# Editing an antibody against an isomaltosyltransferase

The starting design is an antibody Fv that finds no reliable modelled position on its target, the isomaltosyltransferase CtsY of Sporosarcina globispora (the sequence here may be a single domain). All structures and binding effects below are predicted by computer, not measured at the bench.

Target sequence: VEYEAEFGVQSGVSTNTNHAGYTGTGFVDGFETLGDNVAFDVSVKAAGTYTMKVRYSSGAGNGSRAIYVNNTKVTDLALPQTTSWDTWGTATFSVSLSTGLNTVKVSYDGTSSLGINFDNIAIV

Starting design: VH: QVQLQESGPGLVKPSETLSLTCTVSGFSITSYYVHWVRQAPGKGLEWLGVIWTSGRTDYNTPFTSRLTISVDTSKNQFSLKLSSVTAADTAVYYCAREWYGYSYGPFDYWGQGTLVTVSS VL: EIVLTQSPDFQSVTPKEKVTITCRASQSIKSNLHWYQQKPDQSPKLLIKRASQSISGIPSRFSGSGSGTDFTLTINSLEAEDAATYYCHQSYSRPLTFGQGTKLEIK

The predicted pose of the binder on its target:
Amino acid sequence: VEYEAEFGVQSGVSTNTNHAGYTGTGFVDGFETLGDNVAFDVSVKAAGTYTMKVRYSSGAGNGSRAIYVNNTKVTDLALPQTTSWDTWGTATFSVSLSTGLNTVKVSYDGTSSLGINFDNIAIV
Amino acid sequence: QVQLQESGPGLVKPSETLSLTCTVSGFSITSYYVHWVRQAPGKGLEWLGVIWTSGRTDYNTPFTSRLTISVDTSKNQFSLKLSSVTAADTAVYYCAREWYGYSYGPFDYWGQGTLVTVSS
Amino acid sequence: EIVLTQSPDFQSVTPKEKVTITCRASQSIKSNLHWYQQKPDQSPKLLIKRASQSISGIPSRFSGSGSGTDFTLTINSLEAEDAATYYCHQSYSRPLTFGQGTKLEIK
Repeated sequence: VEYEAEFGVQSGVSTNTNHAGYTGTGFVDGFETLGDNVAFDVSVKAAGTYTMKVRYSSGAGNGSRAIYVNNTKVTDLALPQTTSWDTWGTATFSVSLSTGLNTVKVSYDGTSSLGINFDNIAIV
Repeated sequence: QVQLQESGPGLVKPSETLSLTCTVSGFSITSYYVHWVRQAPGKGLEWLGVIWTSGRTDYNTPFTSRLTISVDTSKNQFSLKLSSVTAADTAVYYCAREWYGYSYGPFDYWGQGTLVTVSS
Repeated sequence: EIVLTQSPDFQSVTPKEKVTITCRASQSIKSNLHWYQQKPDQSPKLLIKRASQSISGIPSRFSGSGSGTDFTLTINSLEAEDAATYYCHQSYSRPLTFGQGTKLEIK
């Protein structure tokens, strides 16, 4: 299941369309202040380990973003440099989710770096 | 073991700058935020501010023109400078660690505090 | 700015009694209210987080309740060592603020 960043709950960030190759109607940028985030309500039928895929662009260098599940930080996800701001990469990691509703955030926190453009997440 | 320790001069003259350091150990200063809080003798607790890893600061409103909080990650030290002090700035100054490592949790560990007296 | 008003300012209490301290916020802070104990010449110590959540190492006689604007710290069966000043603290919005304090003394 894909969750478009521009349809997540945005805090301190904004939707833009000024670079090509995004899915849906845009992407999210403006991660500048600690706590800037996009949050998603992710519902699963069974507790367990899922694969999370983050589609992003990081044209200025190797970036990172913190991932929170139910307000607990679960990783600092590396977002390797993409060849341009119009080129999109995918970063993948395993995430543990509880039965039912989970709040998943992609956040700029004290260990995050660089501006990145955030397109979507997928949970499989 | 988590520790926070304030240090600095105990006596500061009026109109001068109060300068303190908070040395931390037992946790990563990139994963937790350290706040400054003070307490005038016989009075309540007053939040002063915090510095984020980006270098951005948040200060309590009365202090925005006089307060500077900084961090030296190589020394595990936070610094507080309060300019143009008066007797009203006499207080015990604490540094305190925020629970969970991002904004606006409770303070789970506190330094022992250091008294700063503003007097001629 | 969110003002936290504690009641009472001072209370003289007898060991073994139940003690209730209140904290009222000037606007809703949901459950972002925390309680601290401060004994003379000591640093504050976190007792209760997020209105009602317990802290490891804190005696079970301390409990918290409430949400929104009205919060309560309860000490069930007061002990002499509980003589201290108690503060509520909100972490909902900047600036972070504390209540004015409630001092408990033993009769």

Numbering is sequential along each chain, not by an antibody scheme. Each round edits the best design so far, called the baseline.

## Round 1: light-chain K30G and S93N

Light-chain Lys30 in CDR-L1 becomes glycine, and Ser93 in CDR-L3 becomes asparagine. Neither has dependable starting contacts.

The pair is computed to be strongly favorable and becomes the baseline. The antibody now settles on the target, yet neither new residue touches it consistently. Removing a charge or freeing the loop may help, but the contacts do not explain the gain.

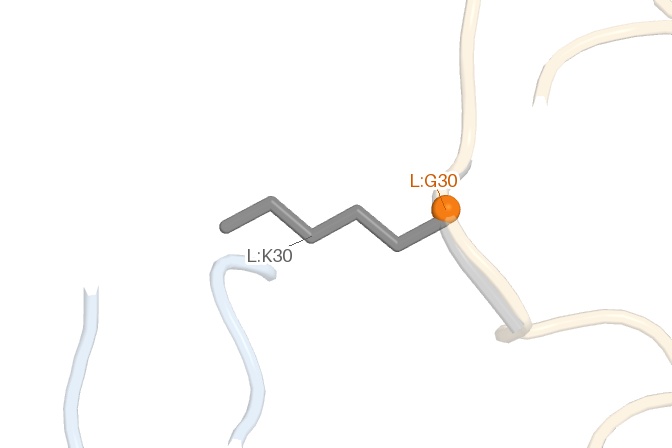
Light-chain K30G, with the old binder overlaid on the new pose, shows the old side chain in gray and the new residue in orange; target residues, blue elsewhere, are too distant to draw. Dashes in these pictures mark polar contacts in a single prediction; the discussion ignores those that don't recur across predictions.

## Round 2: heavy-chain S54T and R56Q, light-chain N32D

In CDR-H2, heavy-chain Ser54 hydrogen-bonds to target Gln81 and the Ala60 backbone, and heavy-chain Arg56 to the target's Gly59 backbone. Light-chain Asn32, in CDR-L1, bonds to target Asn16 and rests against Asn18.

By the model, this variant is far less likely to bind, so the baseline stays. The new threonine and glutamine both bond to target Gln81, and the aspartate to target Asn16 and Asn18. The bonds to target Gly59 and Ala60 vanish, as do contacts elsewhere with Trp85, His19 and Ser14. CDR-H2 may have slipped, though no single edit can be blamed.

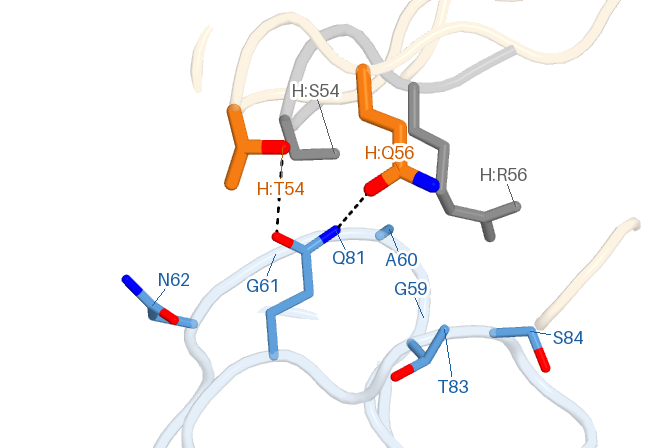
Heavy-chain S54T and R56Q appear with target residues including Gly59, Ala60, Gly61 and Gln81.

## Round 3: light-chain N32D

Light-chain Asn32, the partner of target Asn16 and Asn18, now changes alone.

The edit is computed to be unfavorable and is dropped. Aspartate keeps the bond to target Asn16 but no longer rests against Asn18. In this baseline, a charge beside neutral amides may not repay the cost of shedding water.

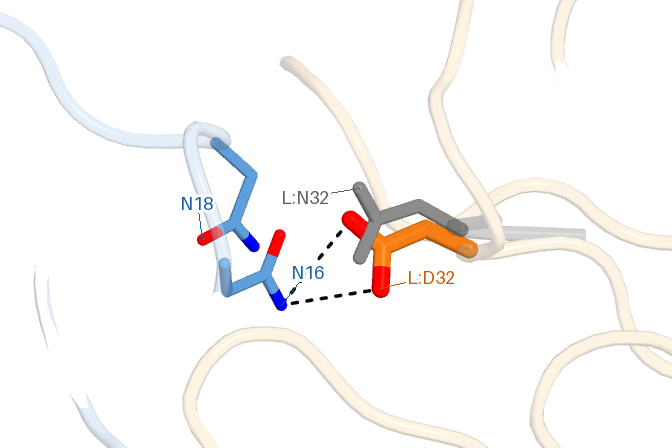
Light-chain N32D is shown beside target Asn16 and Asn18.

## Round 4: heavy-chain T53V

Heavy-chain Thr53, in CDR-H2, hydrogen-bonds to the target's Ala60 backbone. Valine has a similar shape, with a methyl replacing the hydroxyl.

The model finds this design more likely to bind, and it becomes the baseline. Valine bonds backbone to backbone with target Ala60 and nestles against both Ala60 and Leu114. This nonpolar patch probably suits a methyl better.

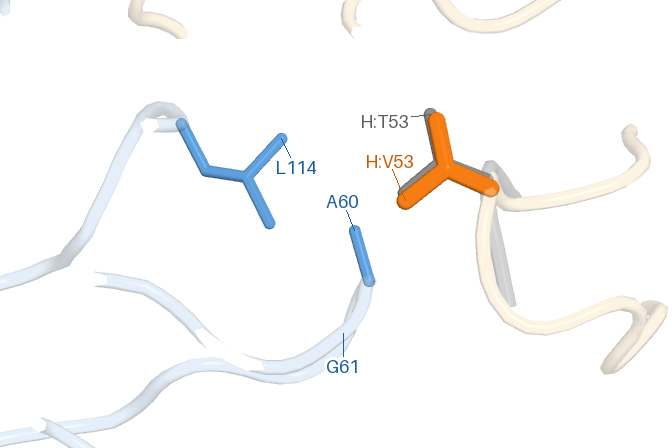
Heavy-chain T53V is shown with target Ala60, Gly61 and Leu114.

## Round 5: light-chain R50S

Light-chain Arg50, in CDR-L2, bonds to target Ser14 and forms a salt bridge with target Asp29.

Predicted binding is about the same, and arginine stays. The new serine makes no lasting contact, while heavy-chain Ser103 trades its bond to target Trp85 for bonds to Asn18, His19 and Asn117. Either these compensate or the salt bridge is worth little.

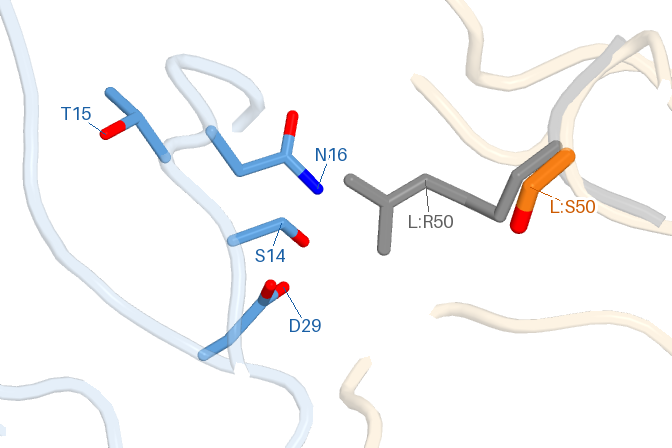
Light-chain R50S appears near target Ser14, Thr15, Asn16 and Asp29.

## Round 6: heavy-chain R56Q

Heavy-chain Arg56, which reaches the target's Gly59 backbone, becomes the shorter, neutral glutamine.

This is computed to be unfavorable, and the baseline stands. Glutamine bonds to target Gln81 instead. Light-chain Arg94 gains a salt bridge with target Asp86, while heavy-chain Ser103 loses its bond to target Trp85. Here the new contacts apparently fail to replace the old.

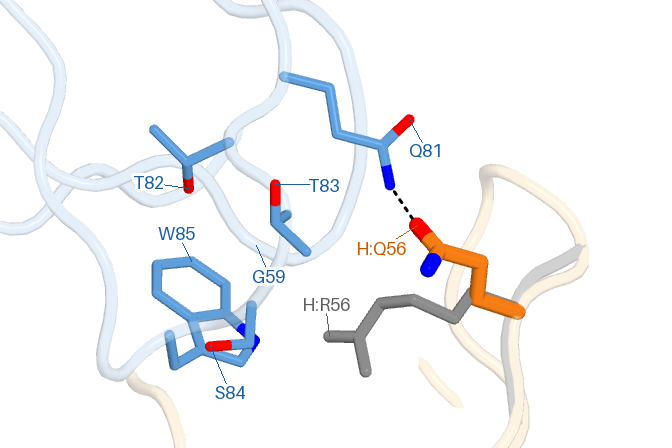
Heavy-chain R56Q is drawn with target Gly59 and the stretch from Gln81 to Trp85.

## Round 7: heavy-chain V53T and S103D, light-chain N93S

Heavy-chain Val53 lies against target Ala60 and Leu114. Heavy-chain Ser103, in CDR-H3, bonds to target His19 and Trp85 and leans on the latter. Light-chain Asn93 has no regular partner.

The combination is computed to be strongly unfavorable and is discarded. No reliable pose remains. Aspartate may fit poorly against the tryptophan ring, but the accompanying reversions prevent a firm attribution.

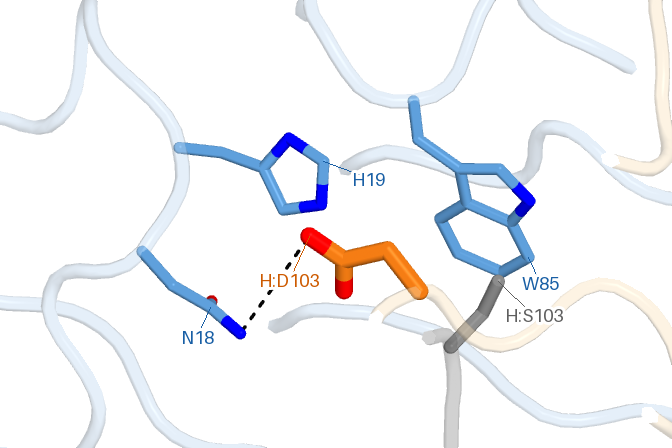
Heavy-chain S103D is shown with target Asn18, His19 and Trp85.

## Round 8: light-chain N93K

Light-chain Asn93, which makes no persistent target contact, becomes a positively charged lysine.

By the model, binding is about as likely as before, so the baseline is unchanged. Lysine finds no partner either, which probably explains the tolerance. Elsewhere, a bond to the target's Gly115 backbone appears, while bonds to its Glu32 and Ser14 disappear.

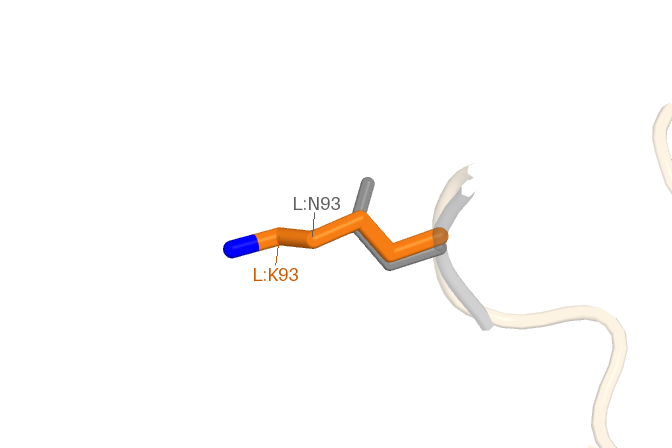
Light-chain N93K is shown with no target residue near enough to draw.

## Round 9: heavy-chain E98Q, light-chain N32D and N93K

Neither heavy-chain Glu98, in CDR-H3, nor light-chain Asn93 steadily touches the target. Light-chain Asn32 meets target Asn16 and Asn18.

Together the edits are computed to be favorable, and all three enter the baseline. Only the aspartate contacts the target, at Asn16. Light-chain Tyr92 gains a backbone bond to target Asn18, and heavy-chain Ser103 now meets target His19 with its side chain, giving up its bond to Trp85. The salt bridge to target Asp29 is lost.

Since neither light-chain edit helps alone, context seems to matter. Neutralizing heavy-chain Glu98 might offset the added acid, but E98Q is not tested separately.

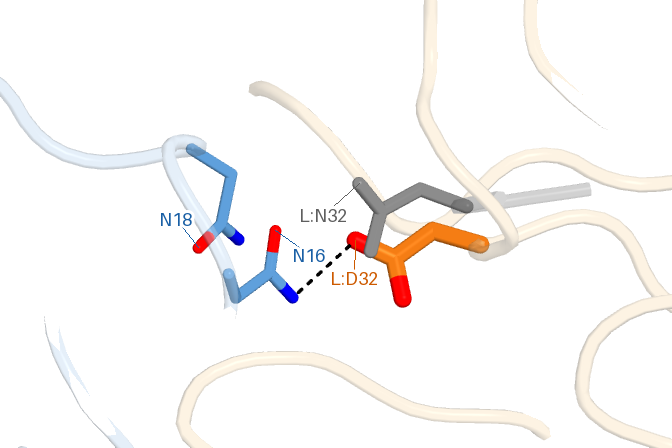
Light-chain N32D appears with target Asn16 and Asn18.

## Round 10: heavy-chain V53T, light-chain K93S

Heavy-chain Val53 touches target Ala60 and Leu114, while light-chain Lys93 has no steady partner. Both return to their starting residues.

The computed effect is roughly neutral, and neither edit is kept. Threonine exchanges the nonpolar contacts for a bond to the target's Ala60 backbone, perhaps a nearly even trade here. Serine stays unengaged.

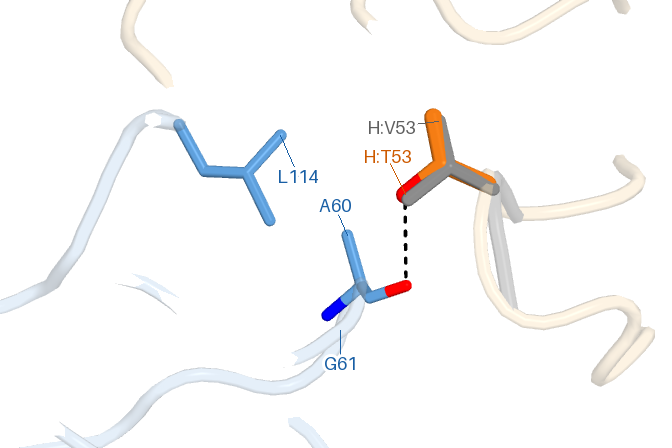
Heavy-chain V53T is drawn beside target Ala60, Gly61 and Leu114.

## Round 11: light-chain Y92Q

Light-chain Tyr92, in CDR-L3, lies against target Thr17 and Asn18 and hydrogen-bonds to both.

The model sees little change in the likelihood of binding, and tyrosine remains. Glutamine loses target Thr17 but still rests on Asn18 and bonds to it through its own backbone, suggesting that the aromatic ring is dispensable.

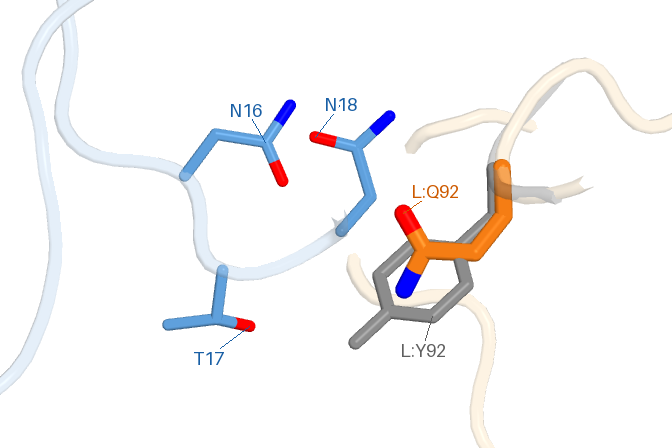
Light-chain Y92Q is shown with target Asn16, Thr17 and Asn18.

## Round 12: heavy-chain V53T and R56Q, light-chain K93R

Heavy-chain Val53 contacts target Ala60 and Leu114, heavy-chain Arg56 bonds to the target's Gly59 backbone, and light-chain Lys93 is unengaged.

The set is computed to be about neutral, leaving the baseline in place. Threonine bonds to target Ala60, glutamine to target Gln81 and the Thr83 backbone, and the new arginine finds no stable partner. The Thr83 bond, absent in round 6, may help explain why glutamine is tolerated here.

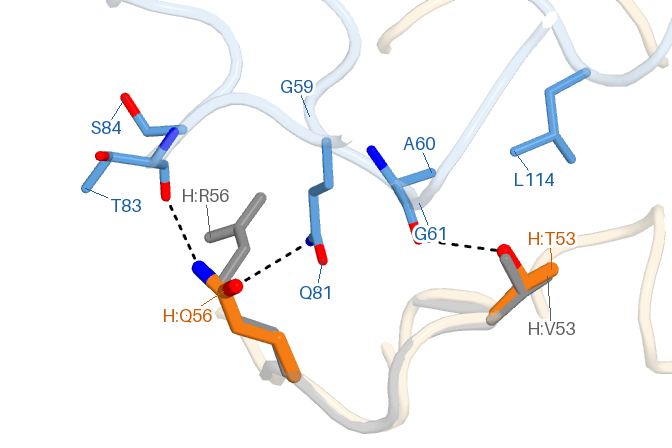
Heavy-chain V53T and R56Q appear among target residues including Gly59, Ala60, Gln81, Thr83 and Leu114.

## Round 13: heavy-chain G101P and Y104E, light-chain Y92S

In CDR-H3, heavy-chain Gly101 bonds backbone to backbone with target Gly30, while heavy-chain Tyr104 has no consistent contact. Light-chain Tyr92 meets target Thr17 and Asn18.

Binding becomes far less likely, by the model, and the edits are rejected. The antibody can no longer be placed reliably. Proline restricts the backbone and lacks an amide hydrogen, so it could break the pairing with target Gly30. Glutamate might also be repelled by target Glu32, but these effects are not separated.

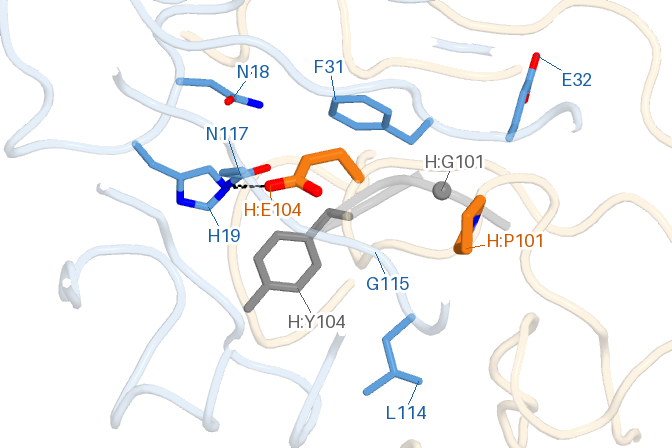
Heavy-chain G101P and Y104E are shown with target residues including His19, Phe31, Glu32 and Leu114.

## Round 14: heavy-chain V53T

Heavy-chain Val53, against target Ala60 and Leu114, now reverts alone.

The edit is computed to be slightly unfavorable, so valine stays. Threonine bonds to the target's Ala60 backbone but loses the nonpolar contacts. Alongside rounds 4, 10 and 12, this suggests a modest preference for valine that other edits can mask.

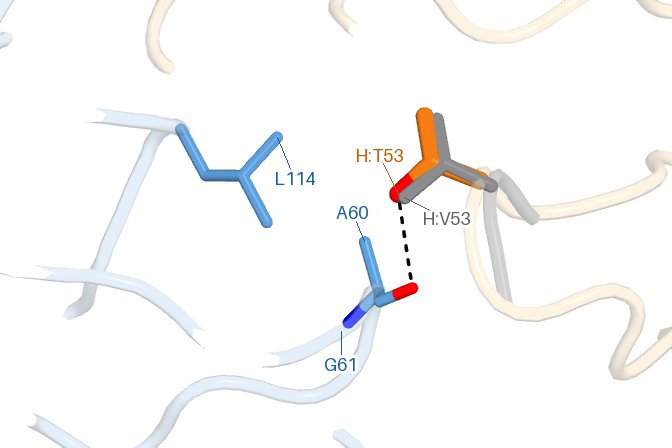
Heavy-chain V53T appears with target Ala60, Gly61 and Leu114.

## What this target wants from a binder

The best design comes from round 9 and is far more likely to bind than the start, by the model. It carries heavy-chain T53V and E98Q with light-chain K30G, N32D and S93K.

Final design: VH: QVQLQESGPGLVKPSETLSLTCTVSGFSITSYYVHWVRQAPGKGLEWLGVIWVSGRTDYNTPFTSRLTISVDTSKNQFSLKLSSVTAADTAVYYCARQWYGYSYGPFDYWGQGTLVTVSS VL: EIVLTQSPDFQSVTPKEKVTITCRASQSIGSDLHWYQQKPDQSPKLLIKRASQSISGIPSRFSGSGSGTDFTLTINSLEAEDAATYYCHQSYKRPLTFGQGTKLEIK

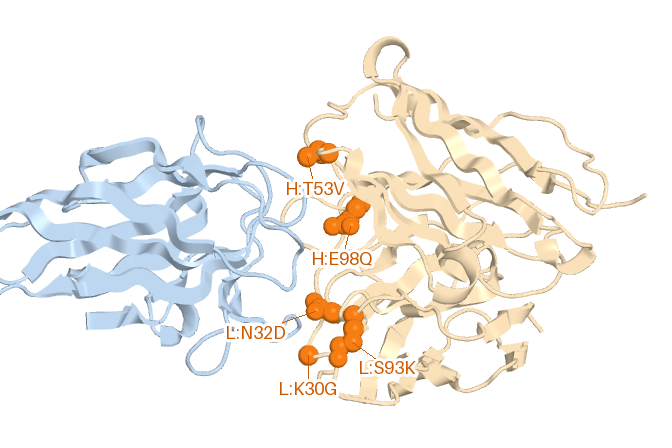
The whole final complex shows the target in pale blue, the binder in pale orange and side chains that differ from the start as orange spheres.

The interface is confidently predicted and rests mainly on the heavy chain. Around target Ala60, the predictions favor aromatic heavy-chain Tyr33 and Trp52, a small nonpolar residue at 53, and hydrogen-bond donors at 54 and 56 that reach the target's backbone.

In CDR-H3, heavy-chain Trp99, Tyr100 and Tyr102 gather around target Glu32, although none is tested by an edit. Heavy-chain Gly101 pairs with target Gly30, and the small, neutral heavy-chain Ser103 fits against target His19 and Trp85.

The light chain adds polar contacts: its Asp32 with target Asn16, and its Lys49 with target Glu32. Light-chain positions 50, 92 and 93 tolerate the single edits tried, whereas aspartate at 32 depends on context. Light-chain Gly30 and heavy-chain Gln98 belong to favorable combinations despite lacking steady contacts.

The predictions favor keeping those combinations, preserving the backbone bonds of CDR-H2, and avoiding proline or new acidic residues in CDR-H3, though the evidence for that last caution comes only from grouped edits.